Scientist: How does this 75-residue minibinder sit on its target, a gamma-glutamylcyclotransferase AIG2-like domain-containing protein from Pseudomonadota?

Target: MLYFAYGSNLNHFQMKRRCKDSVFLKKINLTNFKLTFRSKYRAADIEPKKNSIVPGALFEISKSDEKKLDVYEDYPVLYKKYYFTYYGKKVMTYTMTKKTLFAYPTERYLNVVKRGYKDCNLDNRILKKALKA

Starting design: QTIDEVLRPFSPRLAAYLREMIAEARAIKASGAKAGVSLLDIVNEQVEAQPDPDPDPGDIDLAIRRLDKAGLLQQ

Computed backbone of the complex, before any changes:
């Protein structure tokens, strides 16, 4: 199945350790969403926003990988699933269940996300804008 | 559920490091310092101040979330 990552799962070392069957496919942008950070865990989230984009990565994952991700994301409590179509194919991503106010990430978490941007060759401008919420 | 039980899936080195960070955070909370700051936030502050040389920082975040979900970082 296709999975869209936009936060710490962009980090290829972390993603491969947690999802042993996972394969990085390509960078993509999710349109009409914006990137933010929220909850008491100060983790990445996305929400609808016209004319905004979220940089991210498309992965191929197994059903076993999805079950492991569900545990890591505390599904369905912290994150729920959102589905979109990419070139006629169904893609799954995680979005937070509660849209709490912006919370600046810890430097450790931010560094994991920044390394993921480097691993996936993503443009940092959207990330920099999201951190100024 | 205990700290040892929650941390069992992680490396013994990471578990020892996090036990130390939690113990320090609990002592800060018990002293009355940072009275308006949650134990979860104090643990994160200790981790930032005393970085683990372990090359997988994602396991630290996962372990902290699991400890908090288990109610072990409430205060």
């Amino acid at each position: 199945m296709l999975y869209f990552a936009y936060g710490s799962n962009l980090n290829h070392f972390q993603m491969k350790r947690r999802c042993k069957d996972s394969v990085f496919l390509k960078k993509i942008n999710l349109t009409n969403f914006k990137l933010t950070f929220r909850s008491k865990y100060r983790a990445a989230d996305i929400e609808p926003k016209k004319n905004s984009i979220v940089p991210g990565a498309l992965f191929e994952i197994s059903k076993s990988d999805e079950k492991k991700l569900d545990v890591y994301e505390d599904y369905p409590v912290l994150y729920k699933k959102y589905y979109f179509t990419y070139y006629g194919k169904k893609v799954m991503t995680y979005t937070m269940t509660k849209k709490t106010l912006f919370a600046y990430p810890t430097e450790r978490y931010l560094n994991v996300v920044k390394r993921g941007y480097k691993d996936c060759n993503l443009d940092n401008r959207i990330l920099k804008k999201a951190l100024k919420a | 559920q205990t700290i040892d039980e929650v941390l069992r899936p992680f490396s013994p080195r990471l578990a020892a490091y996090l036990r130390e960070m939690i113990a320090e955070a609990r002592a800060i909370k018990a002293s009355g310092a940072k009275a308006g700051v949650s134990l979860l936030d104090i643990v994160n502050e200790q981790v930032e101040a005393q970085p683990d040389p372990d090359p997988d920082p994602g396991d630290i975040d996962l372990a902290i979330r699991r400890l908090d979900k288990a109610g072990l970082l409430q205060q």

Colleague: Mainly through its third and fourth helices. Binder N44, V47, E48, P57, I60 and D61 surround target R108, while binder D56 and D59 pair with target R17. Binder L40, R65 and D68 lie against target Y41. Structures and effects on binding are all computed, reflecting a model's judgment of the interface rather than measurements.

Scientist: Each round builds on the best design so far, the reference. What does E48R do to the starting binder?

Colleague: It is predicted to be very harmful. E48, in helix 3, forms a salt bridge with target R108 and hydrogen bonds to the target backbone at E107 and R108. With arginine, no reliable placement emerges, plausibly because two positive charges now meet.

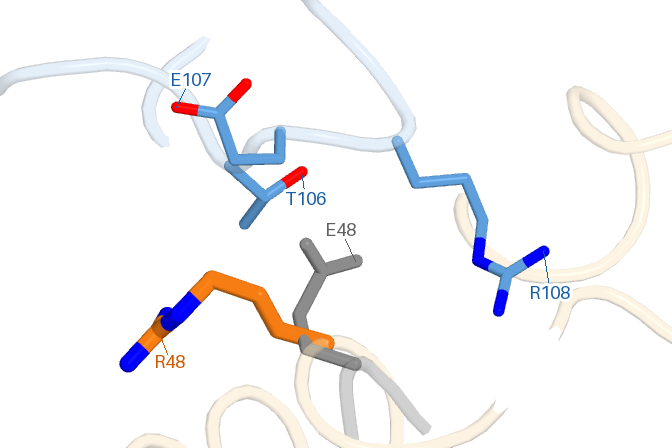
E48R near target T106, E107 and R108, with the old side chain gray, the new one orange and target residues blue. Throughout, dashed lines are the polar contacts of just the one model drawn; the discussion ignores those that don't recur across predictions.

Scientist: And K69Y, in helix 4?

Colleague: That swap is predicted to boost binding and joins the reference. Lysine's salt bridge to target D74 goes, but tyrosine rests against both Y41 and D74. Binder R65 now pairs with D74 and reaches target L78 and the Y72 backbone. The ring may therefore add packing while a neighbour takes over the charge pairing.

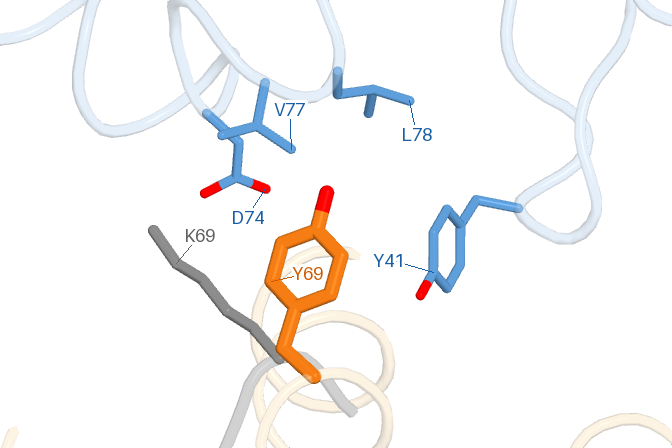
K69Y beside target Y41, D74, V77 and L78.

Scientist: What about E48I?

Colleague: Binding is predicted to diminish sharply. Isoleucine cannot replace glutamate's salt bridge to target R108, and the binder's position becomes uncertain. Even without charge reversal, losing this acid appears costly.

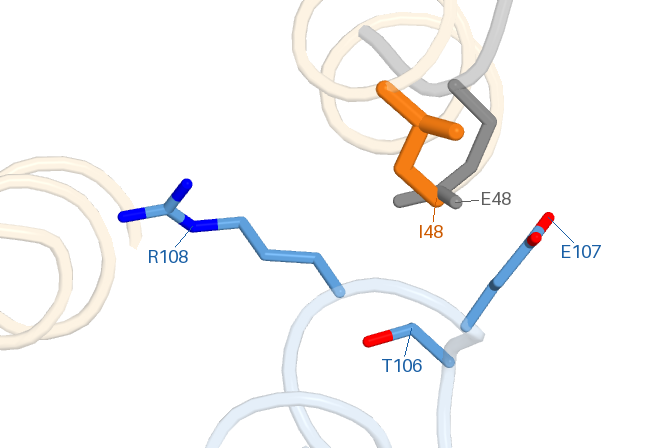
E48I near target T106, E107 and R108.

Scientist: How does R65W fare in helix 4?

Colleague: It is predicted to be very harmful. Tryptophan touches target Y41, A43, Y72 and Y109, but gives up arginine's bonds to D74 and the Y72 backbone. Binder R66 also loses its links to target D74 and the V71 backbone. The new contacts apparently cannot repay that polar network.

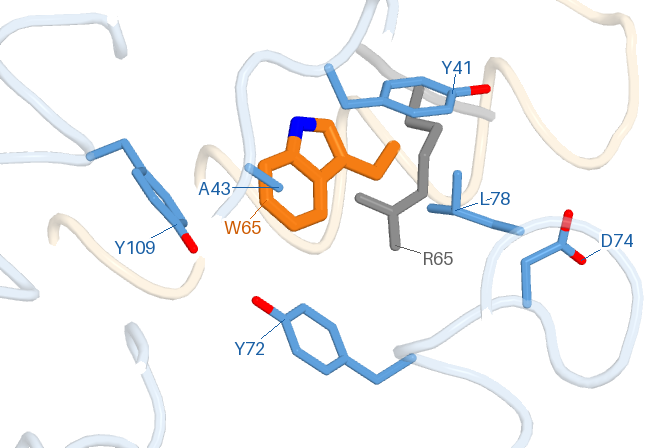
R65W among target Y41, A43, Y72, D74, L78 and Y109.

Scientist: What happens with N44S, in helix 3?

Colleague: It is predicted to diminish binding. Asparagine lies against target T106 and hydrogen bonds to R108. Serine keeps no lasting contact, probably because it is too short.

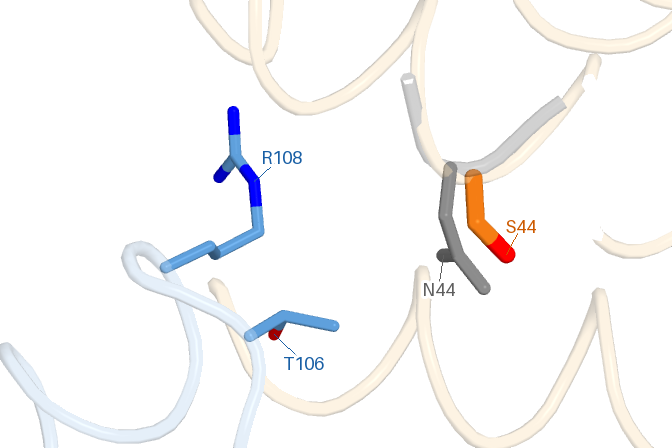
N44S beside target T106 and R108.

Scientist: And L40V/N44Q/R65M together?

Colleague: The combination is predicted to be very harmful, leaving no dependable binding arrangement. It alters binder L40's packing against target K40 and Y41, lengthens the amide facing R108, and removes the charge paired with D74. The blame cannot be assigned to one swap.

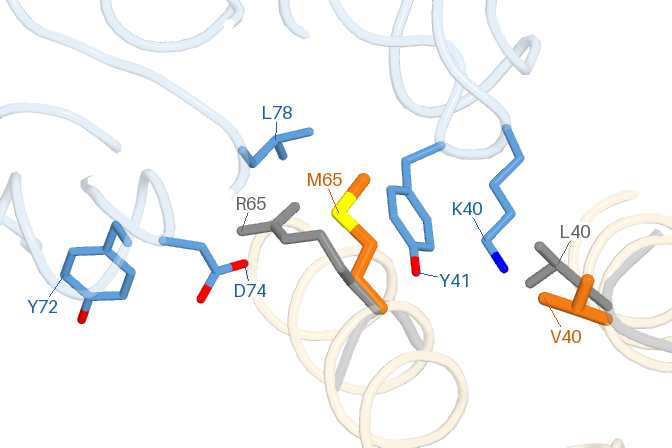
R65M and L40V laid onto the earlier design's pose, near target K40, Y41, Y72 and D74.

Scientist: What does L40T/D41W/V47E do in helix 3?

Colleague: It is predicted to diminish binding greatly, and the model cannot place the binder with confidence. Binder L40 and V47 offered nonpolar surfaces, the first to target K40 and Y41, the second to R108. Both turn polar, while a bulky ring replaces an acid grazing target R42. Any of these could contribute.

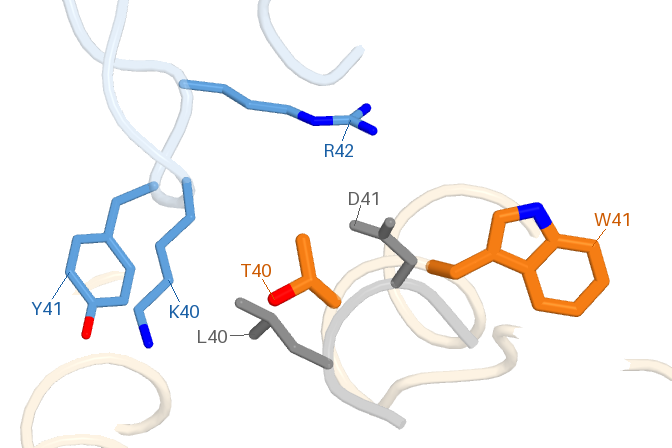
L40T and D41W laid onto the earlier design's pose, near target K40, Y41 and R42.

Scientist: And D41N by itself?

Colleague: It is predicted to be harmless but no real gain, so the reference keeps D41. Acid and amide alike only brush target R42, suggesting this charge matters little here. A hydrogen bond appears between binder Y69 and target D74 without shifting the outcome.

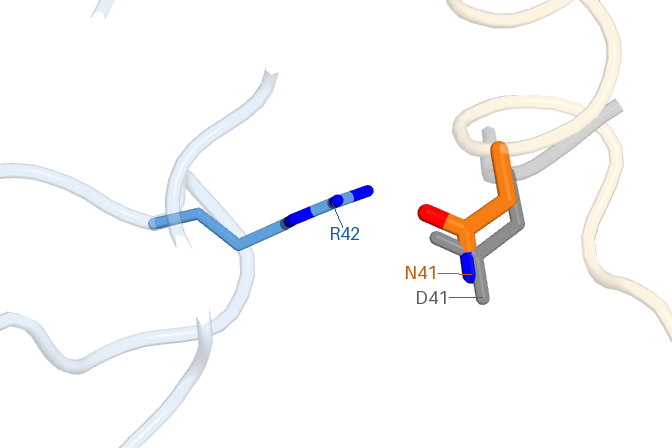
D41N beside target R42.

Scientist: What about D61V, in helix 4?

Colleague: This round's swap is predicted to be very harmful. Aspartate forms a salt bridge with target R108, whereas the valine variant has no convincing fit. A branched, nonpolar side chain seems a poor partner for that charge.

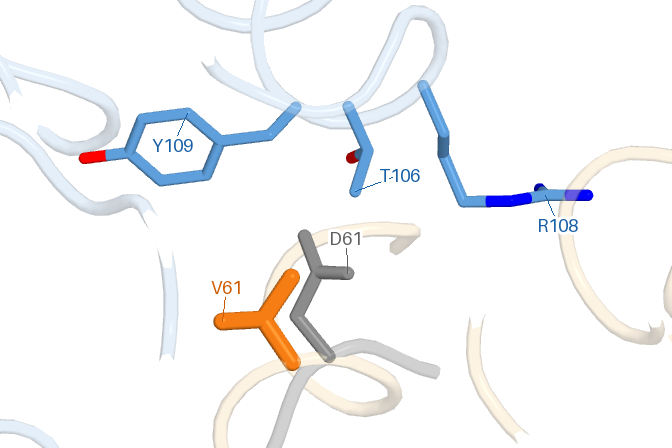
D61V near target T106, R108 and Y109.

Scientist: And D68E, further along that helix?

Colleague: Binding is predicted to diminish steeply. D68 pairs with target K40 and both touches and hydrogen bonds to Y41. Glutamate keeps the charge, yet the binder's placement becomes unreliable. One extra carbon may push the acid beyond where it can serve both partners.

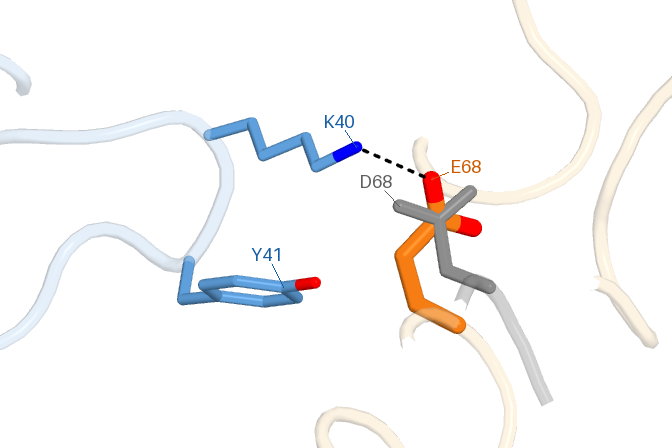
D68E beside target K40 and Y41.

Scientist: How does E48D fare?

Colleague: It is predicted to be helpful and is carried forward. Aspartate keeps the salt bridge to target R108 and makes a hydrogen bond to the E107 backbone that the reference lacked, despite nearing E107's negative charge. Binder D59 and Y69 gain hydrogen bonds to target Y72 and D74, respectively. Given the arginine and isoleucine results, this position seems to want an acid, preferably short.

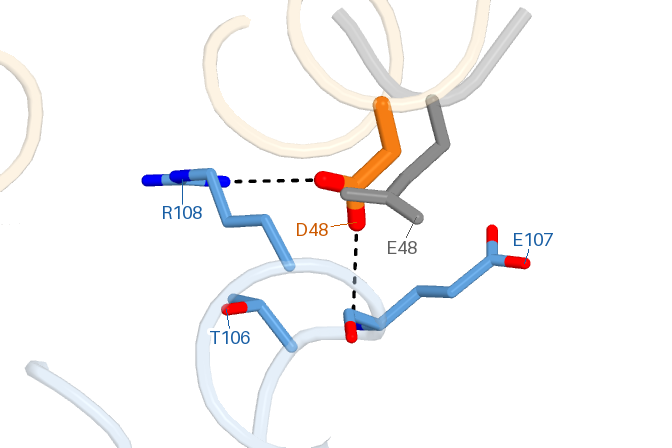
E48D near target T106, E107 and R108.

Scientist: What comes of L40Y/V47W/G58S?

Colleague: Together they are predicted to be very harmful, with no trustworthy pose. Large rings replace the side chains against target K40, Y41 and R108, and serine adds bulk where helix 4 skims target Q14 and R18. Crowding is plausible, but no swap is isolated.

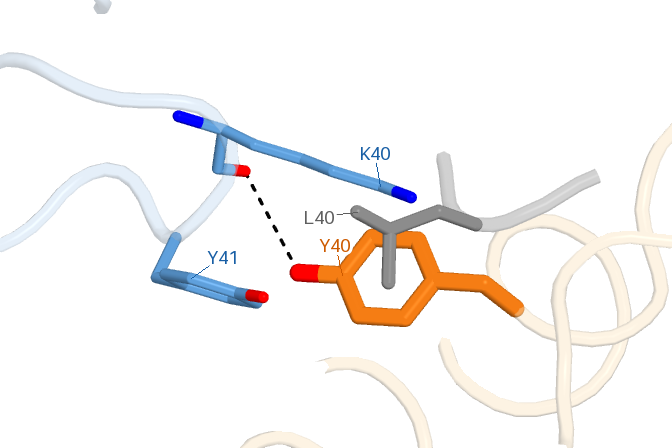
L40Y beside target K40 and Y41.

Scientist: And A35P/N44D/P55V?

Colleague: This set is predicted to boost binding greatly, and all three enter the reference. D44 still rests on target T106, while a salt bridge replaces asparagine's hydrogen bond to R108. Binder D56 gains a hydrogen bond to target Q14, and binder D59 trades its bond to target Y72 for a salt bridge with R17. The added acid is an appealing explanation. However, binder loop positions 35 and 55, without stable target contacts before or after, could contribute through loop shape.

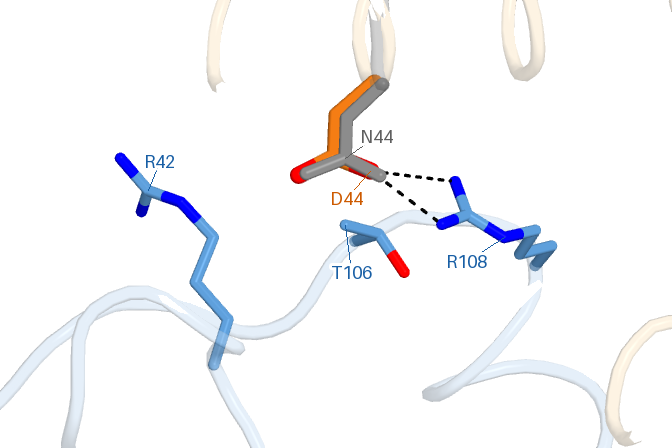
N44D near target R42, T106 and R108.

Scientist: What does D61N do?

Colleague: It is predicted to be harmful. The salt bridge to target R108 becomes a hydrogen bond, binder I60 loses its contact with that arginine, and binder D56 its bond to target Q14. Since asparagine is similar in size, this suggests, as valine did, that the charge matters.

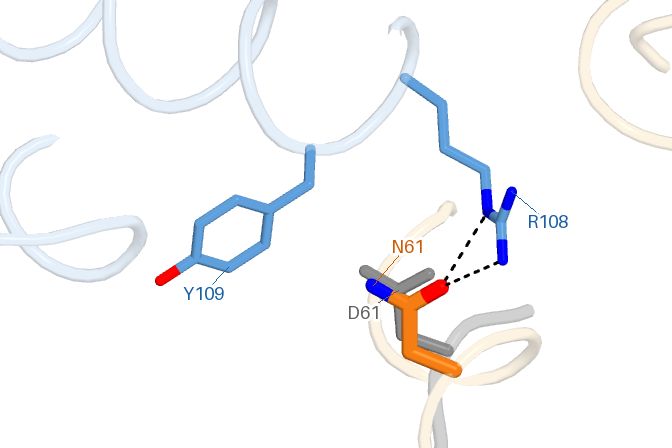
D61N beside target R108 and Y109.

Scientist: And Y69F?

Colleague: Binding is predicted to diminish. Phenylalanine still lies against target Y41 and D74 but loses the hydrogen bond to D74, so tyrosine's hydroxyl appears to contribute.

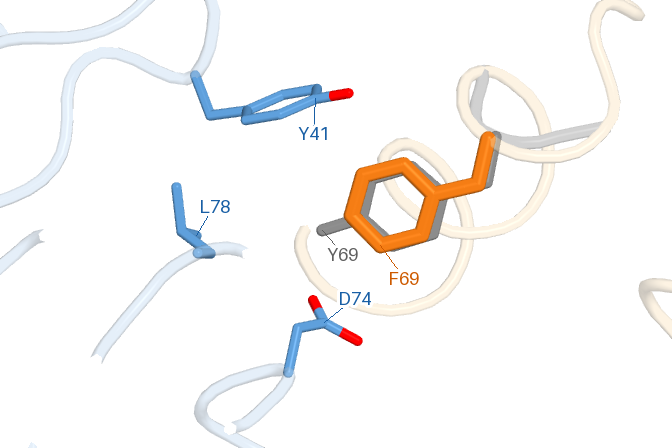
Y69F near target Y41, D74 and L78.

Scientist: What about G58A/L62W/R65M, in helix 4?

Colleague: The trio is predicted to be very harmful, and no clear docking arrangement remains. It enlarges two residues near target Y72 and removes arginine's bonds to target D74 and the Y72 backbone. Every variant replacing binder R65 fares badly, though crowding could also matter here.

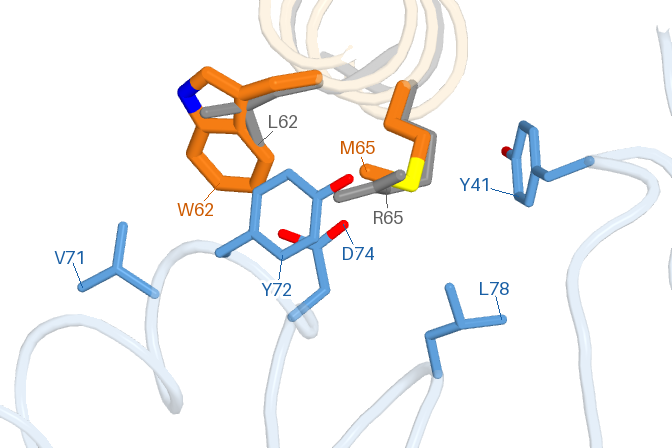
R65M and L62W laid onto the earlier design's pose, near target Y41, V71, Y72 and D74.

Scientist: Which design comes out best overall?

Colleague: The one carrying A35P/N44D/E48D/P55V/K69Y. It is predicted to bind far better than the start, with a confidently modelled interface.

Final design: QTIDEVLRPFSPRLAAYLREMIAEARAIKASGAKPGVSLLDIVDEQVDAQPDPDVDPGDIDLAIRRLDYAGLLQQ

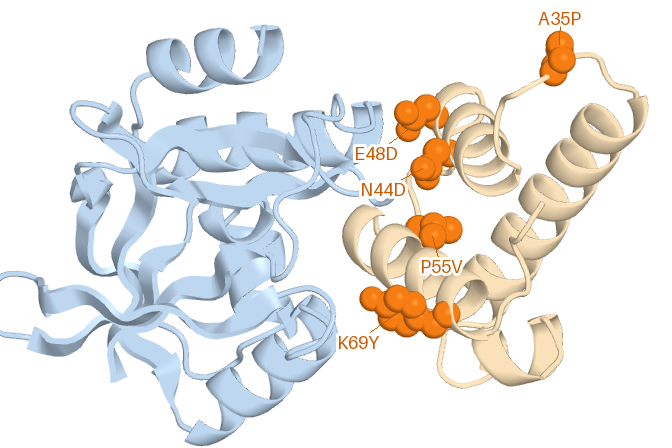
The whole final complex, with the target pale blue, the binder pale orange and side chains that differ from the start as orange spheres.

Scientist: So what does this target want from a binder?

Colleague: The predictions favor acids around target R108: aspartate at binder positions 48 and 61, and probably 44, with V47, P57 and I60 supplying nonpolar packing. Binder D56 and D59 pair with target R17, though neither is varied.

Around target K40, Y41 and D74, they favor a short acid at binder position 68, arginine at 65, and tyrosine, with its hydroxyl, at 69. Binder L40 and L62 add packing, although they, like V47 and G58, change only in combinations.

They disfavor removing or reversing the charges facing R108, shortening binder position 44 to serine, lengthening D68, or trading R65's polar bonds for hydrophobic bulk. Reach seems to matter alongside charge, since aspartate outdoes glutamate at both 48 and 68.